The target was a universal stress protein from Alicyclobacillus.

Target sequence: MKWGVAMYNRILVPIEDLDTVDTVMPAVQSISGKQTGCRVTLLHVVKPVYNLGVGPGYVVDVGDVEERLDEEGQQILEAARHKFLASGLDAKIVLTSGEPAHEICRYADDDDTDLIIVGCKDKGLLEKLLIGSVSQKVTQDAPSNVLVVK

Starting binder sequence: GKIIEAKGPNLPKEYKNLLSMKDVRFYAKKEDYWLVIGTAPKDDPDIKRTRYKFLDRDGNYLFELIIEN

Predicted starting complex, target first:
């Protein structure tokens, strides 16, 4: 095997919103283009709704809120997939529910991900490579390598 | 953290003496590289070893550093 070859076959790309796509696209294209057969999965995590609207004089149907959040998450993923397809990459999309960093790491482990590419919207701190709670937790807990894109 | 290993076919001479994370972060800020972060093997579970792989913007592996806290 020659030095200098980066080999990633199963790349997971968490997508919080469509701005995330613009942030991570250059890295995903560069890394996935190194070989044929590289699979890219776009993952969106819907946060569960806890303790919503319970109190005197309030009633909230949690199921309706969760359905709307799932629909919004699916729309984000479909739009993201379209952007990747326009750039020449046919990505798989996956919608999950839970705490974002936990679900990203869980899915990466279950799917044998060998690289996670996460976007980071926070302003950089000179003393730290990672900022933002999700990207920091993913780097700490992930079962795979992590590339953080700002 | 302390750099305990620096290797790779494209490890520049000026980086053989990198001593701190500030040197690594300054270099990565030039956007000349993708920086891939992972873990590295360790004997002591109480220490942390972090691997920093540097890829060029085309995704080719250049070199890596292992850092211990």
């Amino acid at each position: 095997m020659k030095w200098g070859v980066a080999m990633y076959n199963r790349i997971l790309v968490p997508i919080e919103d469509l701005d995330t796509v613009d942030t991570v696209m250059p890295a995903v294209q560069s890394i996935s283009g190194k070989q044929t057969g590289c699979r890219v999965t776009l993952l969106h995590v819907v946060k569960p709704v806890y303790n919503l609207g319970v109190g005197p004089g309030y009633v909230v149907d949690v199921g309706d809120v969760e359905e709307r959040l799932d629909e919004e998450g699916q729309q984000i993923l479909e739009a993201a997939r379209h952007k990747f397809l326009a750039s020449g990459l046919d990505a798989k999309i996956v919608l999950t529910s839970g705490e974002p960093a936990h679900e990203i790491c869980r899915y990466a482990d279950d799917d044998d991900t060998d690289l996670i590419i996460v976007g980071c919207k926070d302003k950089g701190l000179l003393e730290k490579l990672l900022i933002g709670s999700v990207s920091q937790k993913v780097t700490q807990d992930a079962p795979s390598n992590v590339l953080v894109v700002k | 953290g302390k750099i305990i290993e620096a290797k790779g076919p494209n490890l520049p001479k000026e980086y053989k003496n990198l001593l701190s994370m500030k040197d690594v972060r300054f270099y990565a800020k030039k956007e000349d590289y993708w920086l891939v972060i992972g873990t590295a093997p360790k004997d002591d579970p109480d220490i942390k070893r972090t691997r920093y792989k540097f890829l060029d913007r085309d995704g080719n592996y250049l070199f890596e550093l292992i850092i211990e806290n």

All structures and binding outcomes here came from predictions of the interface, not from measurement.

## Mutant 1: positions 35 and 58

Changing the binder's leucine 35 to tyrosine and aspartate 58 to serine was computed to be unfavorable, so the starting design remained the current lead. Leu35, on strand 2, had grazed target Leu129 and Val146 to Val148, while the loop backbone at Asp58 had hydrogen-bonded to target Lys34. The mutant could not be placed reliably, so crowding by the tyrosine was only one possible cause.

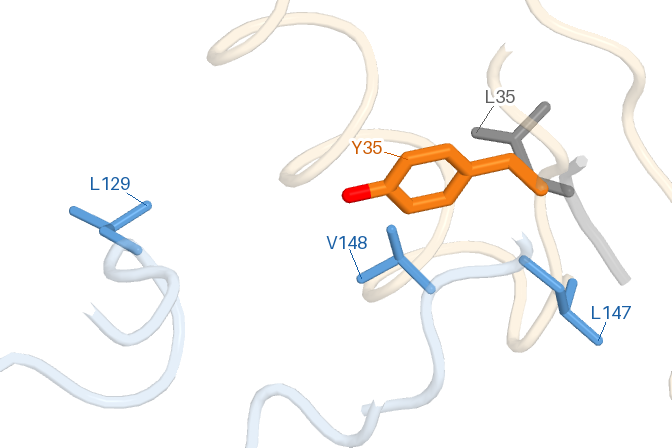
Leucine 35 to tyrosine beside target Leu129, Leu147 and Val148, with the old side chain gray, the new one orange and target residues blue. Here and below, any dashes link polar atoms that lie close in one sampled model; the text goes by what most predictions agree on, which may be fewer bonds.

## Mutant 2: position 57

Arginine 57 to lysine ranked lower. This loop residue had hydrogen-bonded to target Ser30 through its backbone, which lysine could also supply, and no dependable pose emerged to explain the loss. Keeping the positive charge was evidently not enough.

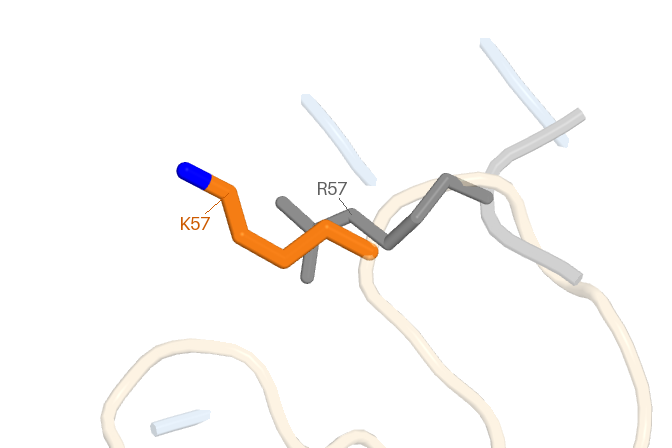
Arginine 57 to lysine, with no target residue near enough to draw.

## Mutant 3: positions 29, 35 and 61

Lysine 29 to aspartate, leucine 35 to valine and tyrosine 61 to isoleucine were together favored by the calculation and carried forward. On helix 1, Lys29 had rested against target Leu126; the oppositely charged Asp29 formed a salt bridge with target Lys150 and a hydrogen bond to the backbone of target Leu125. Position 35 stayed in light contact.

In the binder's loop, Ile61 kept the contact with target Trp3 and the backbone bond to Gly4, and now also reached Ala6. Binder Lys7 and Glu64 joined in around target Trp3, and binder Gly59 paired with the Ala6 backbone, although binder Asn60 lost its bond to target Lys34. Both charge pairing and loop fit may have helped.

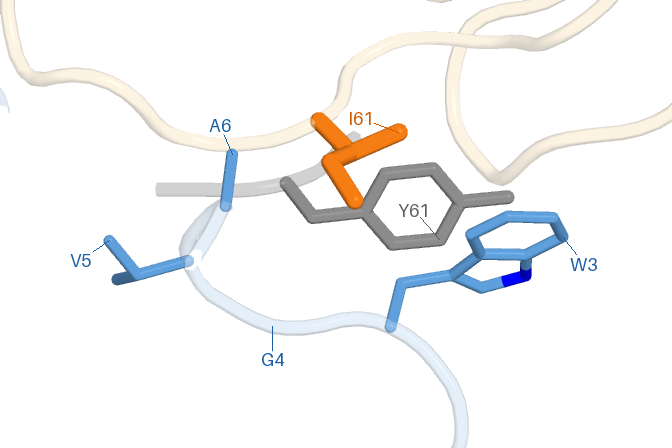
Tyrosine 61 to isoleucine beside target Trp3, Gly4, Val5 and Ala6.

## Mutant 4: positions 9 and 34

Proline 9 to tryptophan with tryptophan 34 to methionine ranked far below the current lead. Pro9, in a loop, had leaned on target Trp3, and Trp34, on strand 2, had covered target Pro26, Ala27, Ser30 and Leu147. No reliable complex was predicted. Methionine may have been too narrow to replace the indole, but the loop mutation could also have contributed.

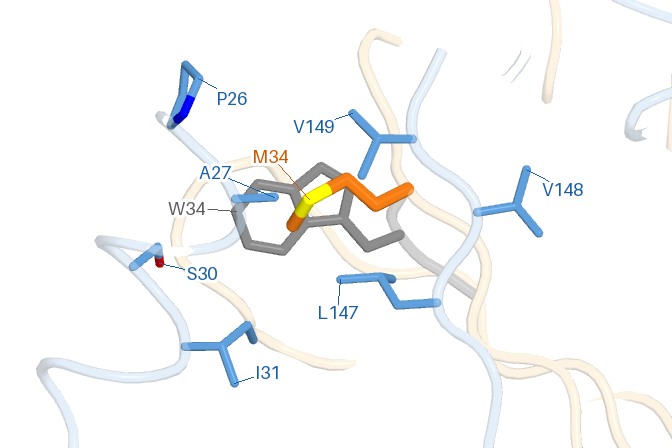
Tryptophan 34 to methionine among target residues including Pro26, Ala27, Ser30 and Leu147.

## Mutant 5: position 53

Lysine 53 to glutamine was computed to be favorable and joined the current lead. On strand 3, the lysine had only brushed target Tyr8, whereas glutamine hydrogen-bonded to it. Binder Arg51 also gained bonds to target Tyr8 and Asn145. A neutral amide, able to donate and accept hydrogen bonds, plausibly suited this polar spot better.

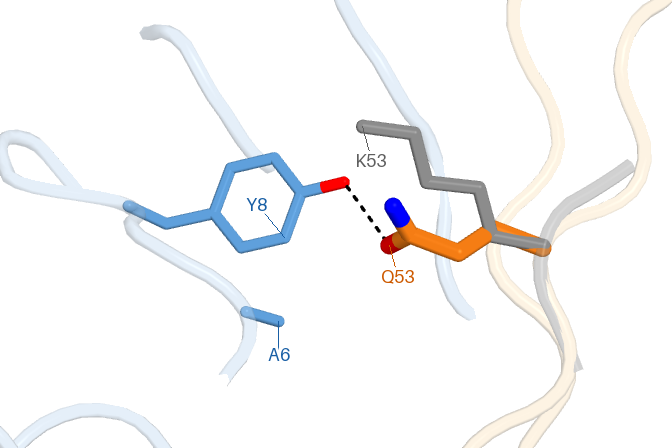
Lysine 53 to glutamine beside target Ala6 and Tyr8.

## Mutant 6: positions 36 and 64

Valine 36 to tryptophan and glutamate 64 to tyrosine were disfavored as a pair. Val36, on strand 2, had sat against target Tyr8, Asn145 and Leu147; tryptophan met Trp3 and Asn145 and hydrogen-bonded to Tyr8. The binder shifted, perhaps to accommodate the larger ring. Despite new contacts with target Val148 and Val149, binder positions 7, 9 and 64 came away from target Trp3.

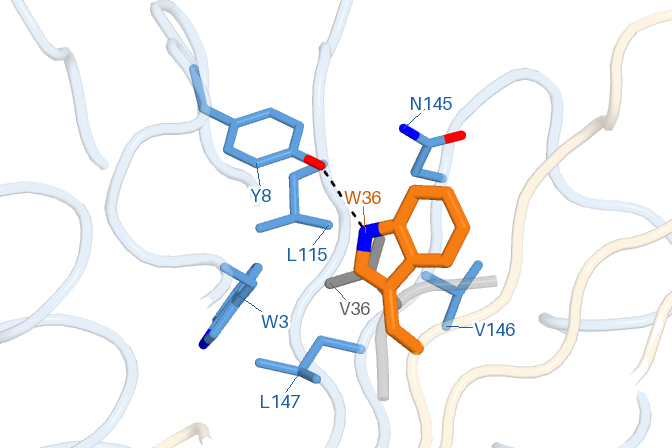
Valine 36 to tryptophan among target residues including Trp3, Tyr8, Asn145 and Leu147.

## Mutant 7: positions 9, 29 and 57

With proline 9 to tryptophan, aspartate 29 to glutamine and arginine 57 to serine, the design ranked far lower. The original residues had engaged target Trp3, Lys150 and Ser30, respectively. Glutamine lacked the charge for the salt bridge, but without a trustworthy pose the damage could not be apportioned.

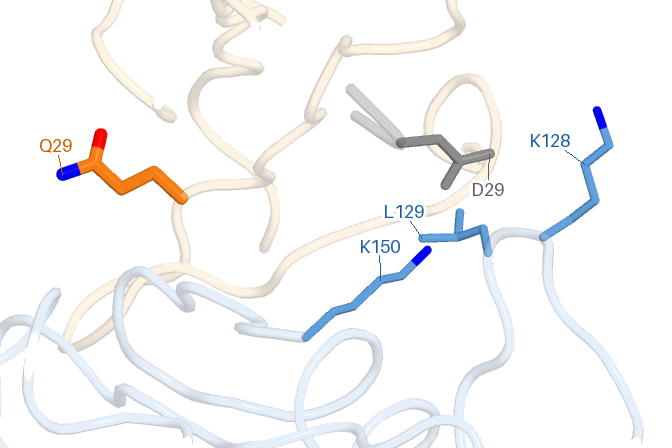
Aspartate 29 to glutamine, overlaid on the earlier pose, near target Lys128, Leu129 and Lys150.

## Mutant 8: position 34

Tryptophan 34 to threonine, on its own, was strongly disfavored by the calculation, which found no convincing placement. The indole had spanned from Pro26, Ala27 and Ser30 on a target helix to Leu147 on a target strand. A small, polar side chain presumably could not cover that broad, mostly nonpolar patch.

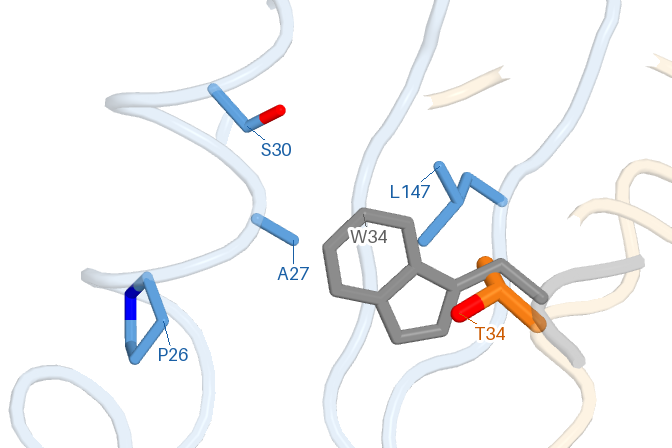
Tryptophan 34 to threonine beside target Pro26, Ala27, Ser30 and Leu147.

## Mutant 9: position 61

Isoleucine 61 to phenylalanine ranked lower. Isoleucine had fitted against target Trp3, Val5 and Ala6; phenylalanine touched Trp3 and Gly4 but lost the backbone bond to Gly4. The hydrogen bonds from binder Arg51 and Gln53 also disappeared, while backbone bonds formed to target Ser30 and Val148. The flat ring probably fitted this stretch less well than a branched chain.

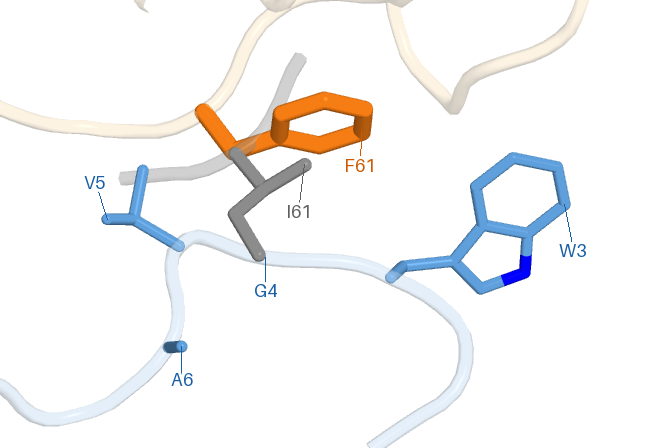
Isoleucine 61 to phenylalanine beside target Trp3 to Ala6.

## Mutant 10: positions 25 and 37

Arginine 25 to tyrosine with isoleucine 37 to valine ranked higher and became the current lead. Arg25, on helix 1, had by then no stable partner, and tyrosine only skimmed target Leu129 and Val148. Val37, on strand 2, preserved isoleucine's contact with target Thr139 and backbone bond to Val146. Binder Arg51 and Gln53 lost their bonds to target Tyr8, so the contacts did not readily explain the gain.

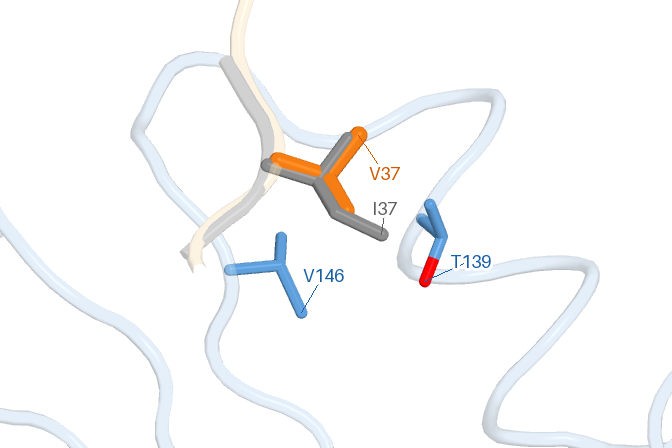
Isoleucine 37 to valine beside target Thr139 and Val146.

## Mutant 11: positions 8, 59 and 61

The loop mutations glycine 8 to methionine, glycine 59 to leucine and isoleucine 61 to glutamine were computed to be unfavorable. Met8 remained marginal to target Trp3. Leu59 added contacts with target Ile31 and Lys34, but the polar Gln61 gave up target Val5 and Ala6. Binder Trp34 also lost target Pro26, and binder Arg57 and Asp58 lost their backbone bonds to the target, which may have outweighed the added packing.

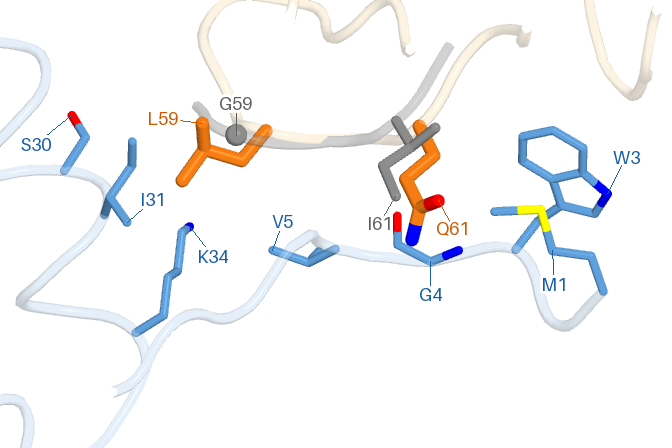
Isoleucine 61 to glutamine and glycine 59 to leucine near target residues including Trp3, Gly4, Ile31 and Lys34.

## Mutant 12: positions 25 and 57

Combining tyrosine 25 to histidine with arginine 57 to glutamine was strongly disfavored. His25 lay against target Glu127 instead of Leu129 and Val148, and Gln57 kept only a faint contact with target Ser30, without the backbone bond. Mutant 2 suggested that losing Arg57 was at least part of the cost.

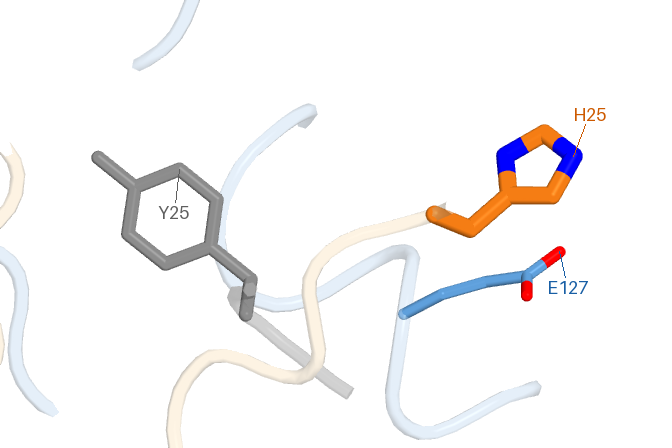
Tyrosine 25 to histidine near target Glu127, with the old binder overlaid on the new pose.

## Mutant 13: positions 35, 37 and 61

Valine 35 to isoleucine, valine 37 to alanine and isoleucine 61 to threonine ranked far lower, with no credible docked structure. Val35 had made little contact, but Val37 had met target Thr139, and Ile61 target Trp3, Val5 and Ala6. Shrinking both nonpolar side chains was a plausible cause.

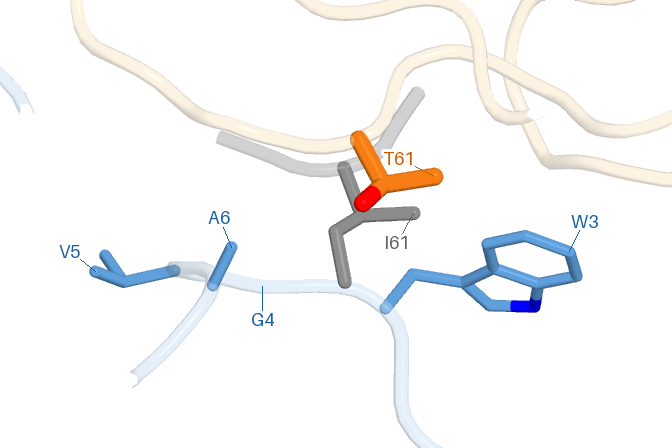
Isoleucine 61 to threonine beside target Trp3 to Ala6.

## Mutant 14: positions 8, 34 and 58

Glycine 8 to isoleucine, tryptophan 34 to threonine and aspartate 58 to asparagine were computed to be highly unfavorable, and the pose was uncertain. Gly8 had lain at the edge of target Trp3, and the Asp58 backbone had bonded to target Lys34. Mutating them did not rescue Thr34, already costly alone.

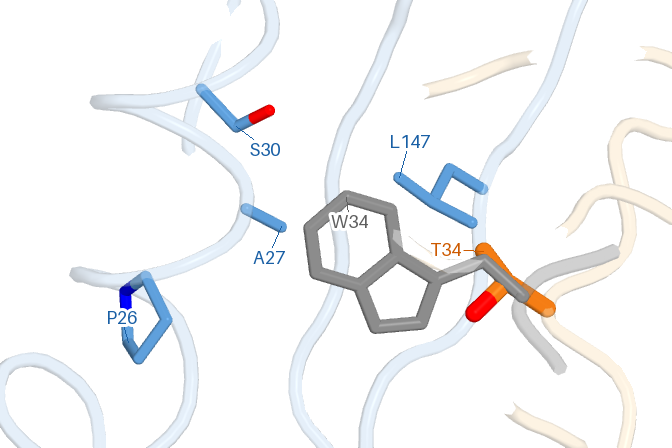
Tryptophan 34 to threonine, overlaid on the earlier pose, beside target Pro26, Ala27, Ser30 and Leu147.

## Mutant 15: positions 25 and 26

Tyrosine 25 to arginine and phenylalanine 26 to aspartate, both on helix 1, were favored and entered the current lead. Where tyrosine had made only glancing contact, the restored arginine lay against target Ile131 and Val148. Binder Val36 reached target Leu115, binder Leu55 reached target Ile31, and binder Gln53 regained its bond to target Tyr8. Neither residue at position 26 touched the target consistently, so any benefit from aspartate was probably indirect.

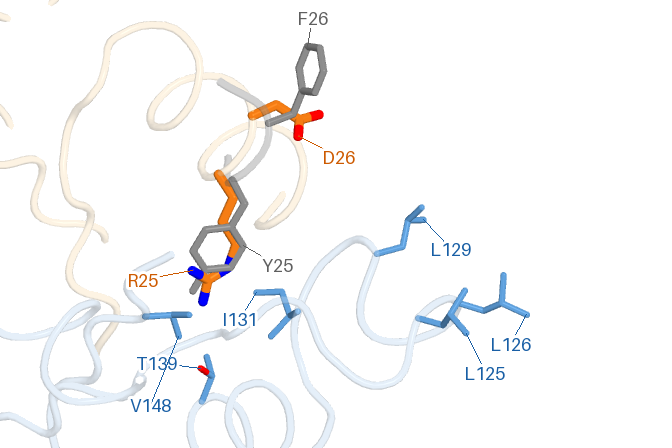
Tyrosine 25 to arginine and phenylalanine 26 to aspartate near target residues including Leu129, Ile131 and Val148.

## Mutant 16: positions 8 and 37

Glycine 8 to lysine plus valine 37 to serine ranked much lower. Lys8 gained a backbone bond to target Trp3. Ser37 still paired with target Val146 but no longer packed against Thr139. Binder Arg25 traded its contact with target Val148 for a bond to Thr139, and binder Gly59 lost its bond to target Ala6. The new contacts apparently could not offset these losses.

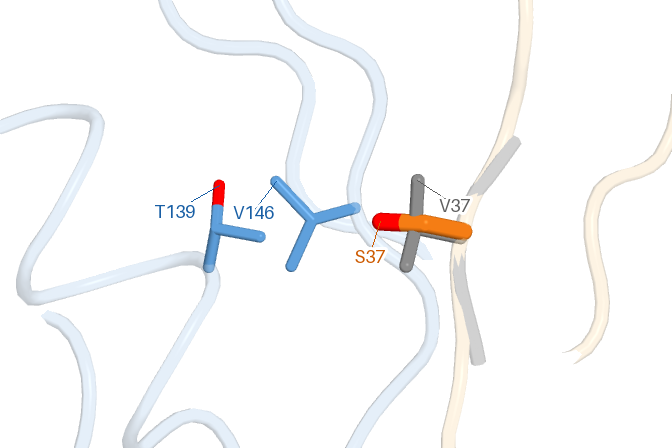
Valine 37 to serine beside target Thr139 and Val146.

## Mutant 17: positions 9 and 34

Proline 9 to leucine with tryptophan 34 to isoleucine was heavily disfavored by the calculation. No reliable pose showed whether their contacts with target Trp3 and the patch around Ala27 survived. As in mutant 4, nonpolar replacements were not enough, suggesting that shape mattered at one or both sites.

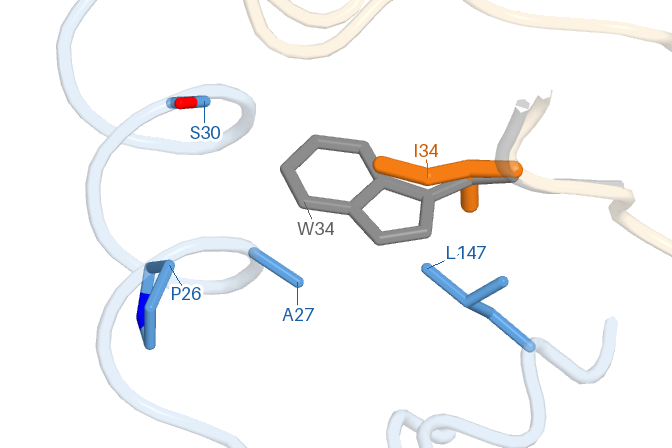
Tryptophan 34 to isoleucine, overlaid on the earlier pose, beside target Pro26, Ala27, Ser30 and Leu147.

## Mutant 18: positions 29, 34 and 36

Aspartate 29 to isoleucine, tryptophan 34 to lysine and valine 36 to tyrosine ranked far below the current lead. The mutations removed the charge partner of target Lys150, replaced the indole with a charged chain, and added bulk where valine had met target Leu115 and Asn145. Any could have hurt, and the modelled complex was too uncertain to say which.

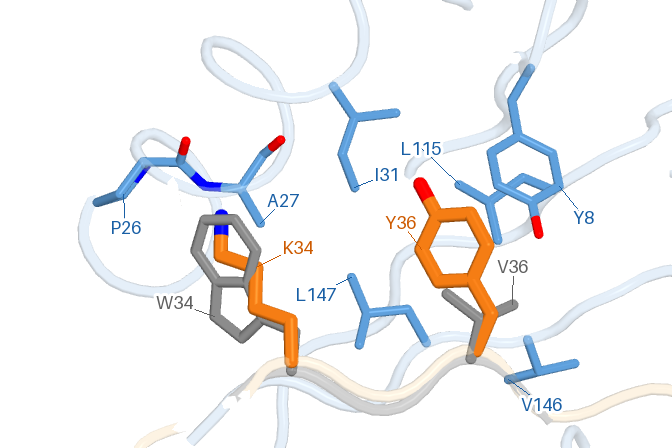
Valine 36 to tyrosine and tryptophan 34 to lysine, overlaid on the earlier pose, near target residues including Tyr8, Pro26, Leu115 and Leu147.

## The overall design and the target's preferences

Mutant 15 was the best design and ranked far above the start in predicted binding. It differed by Asp26, Asp29, Val35, Val37, Gln53 and Ile61, and its interface was modelled with confidence.

Final binder sequence: GKIIEAKGPNLPKEYKNLLSMKDVRDYADKEDYWVVVGTAPKDDPDIKRTRYQFLDRDGNILFELIIEN

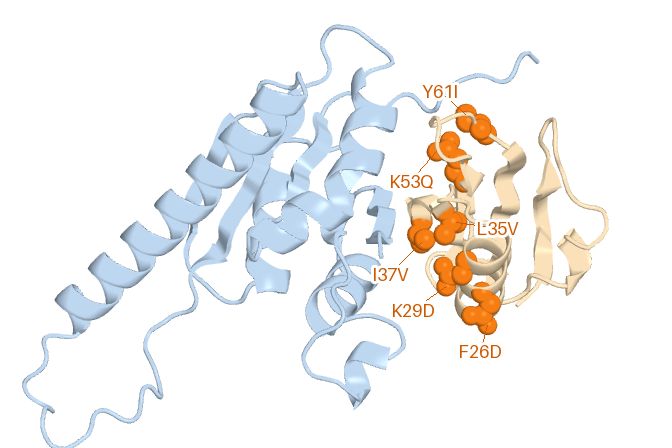
The final complex, with the target pale blue, the binder pale orange and side chains that differ from the start as orange spheres.

The predictions most clearly favored tryptophan at binder position 34, bridging the target helix and Leu147. They also favored branched nonpolar side chains where the backbones paired: Ile61 along target Trp3 to Ala6, and Val37 by target Thr139 and Val146. The preferred polar residues were an amide at 53 for target Tyr8, arginine at 57 near target Ser30, and an acid at 29 for target Lys150. Binder Pro9, Arg25 and a compact Val36 supplied further packing. Only positions 34, 53, 57 and 61 were tested singly, so the other preferences were less certain.

The calculations argued against replacing Trp34 or Arg57 and against phenylalanine at 61. In combined mutants, they also disfavored aromatic bulk at 36, alanine or serine at 37, polar residues at 61, and the loss of Pro9 or Asp29.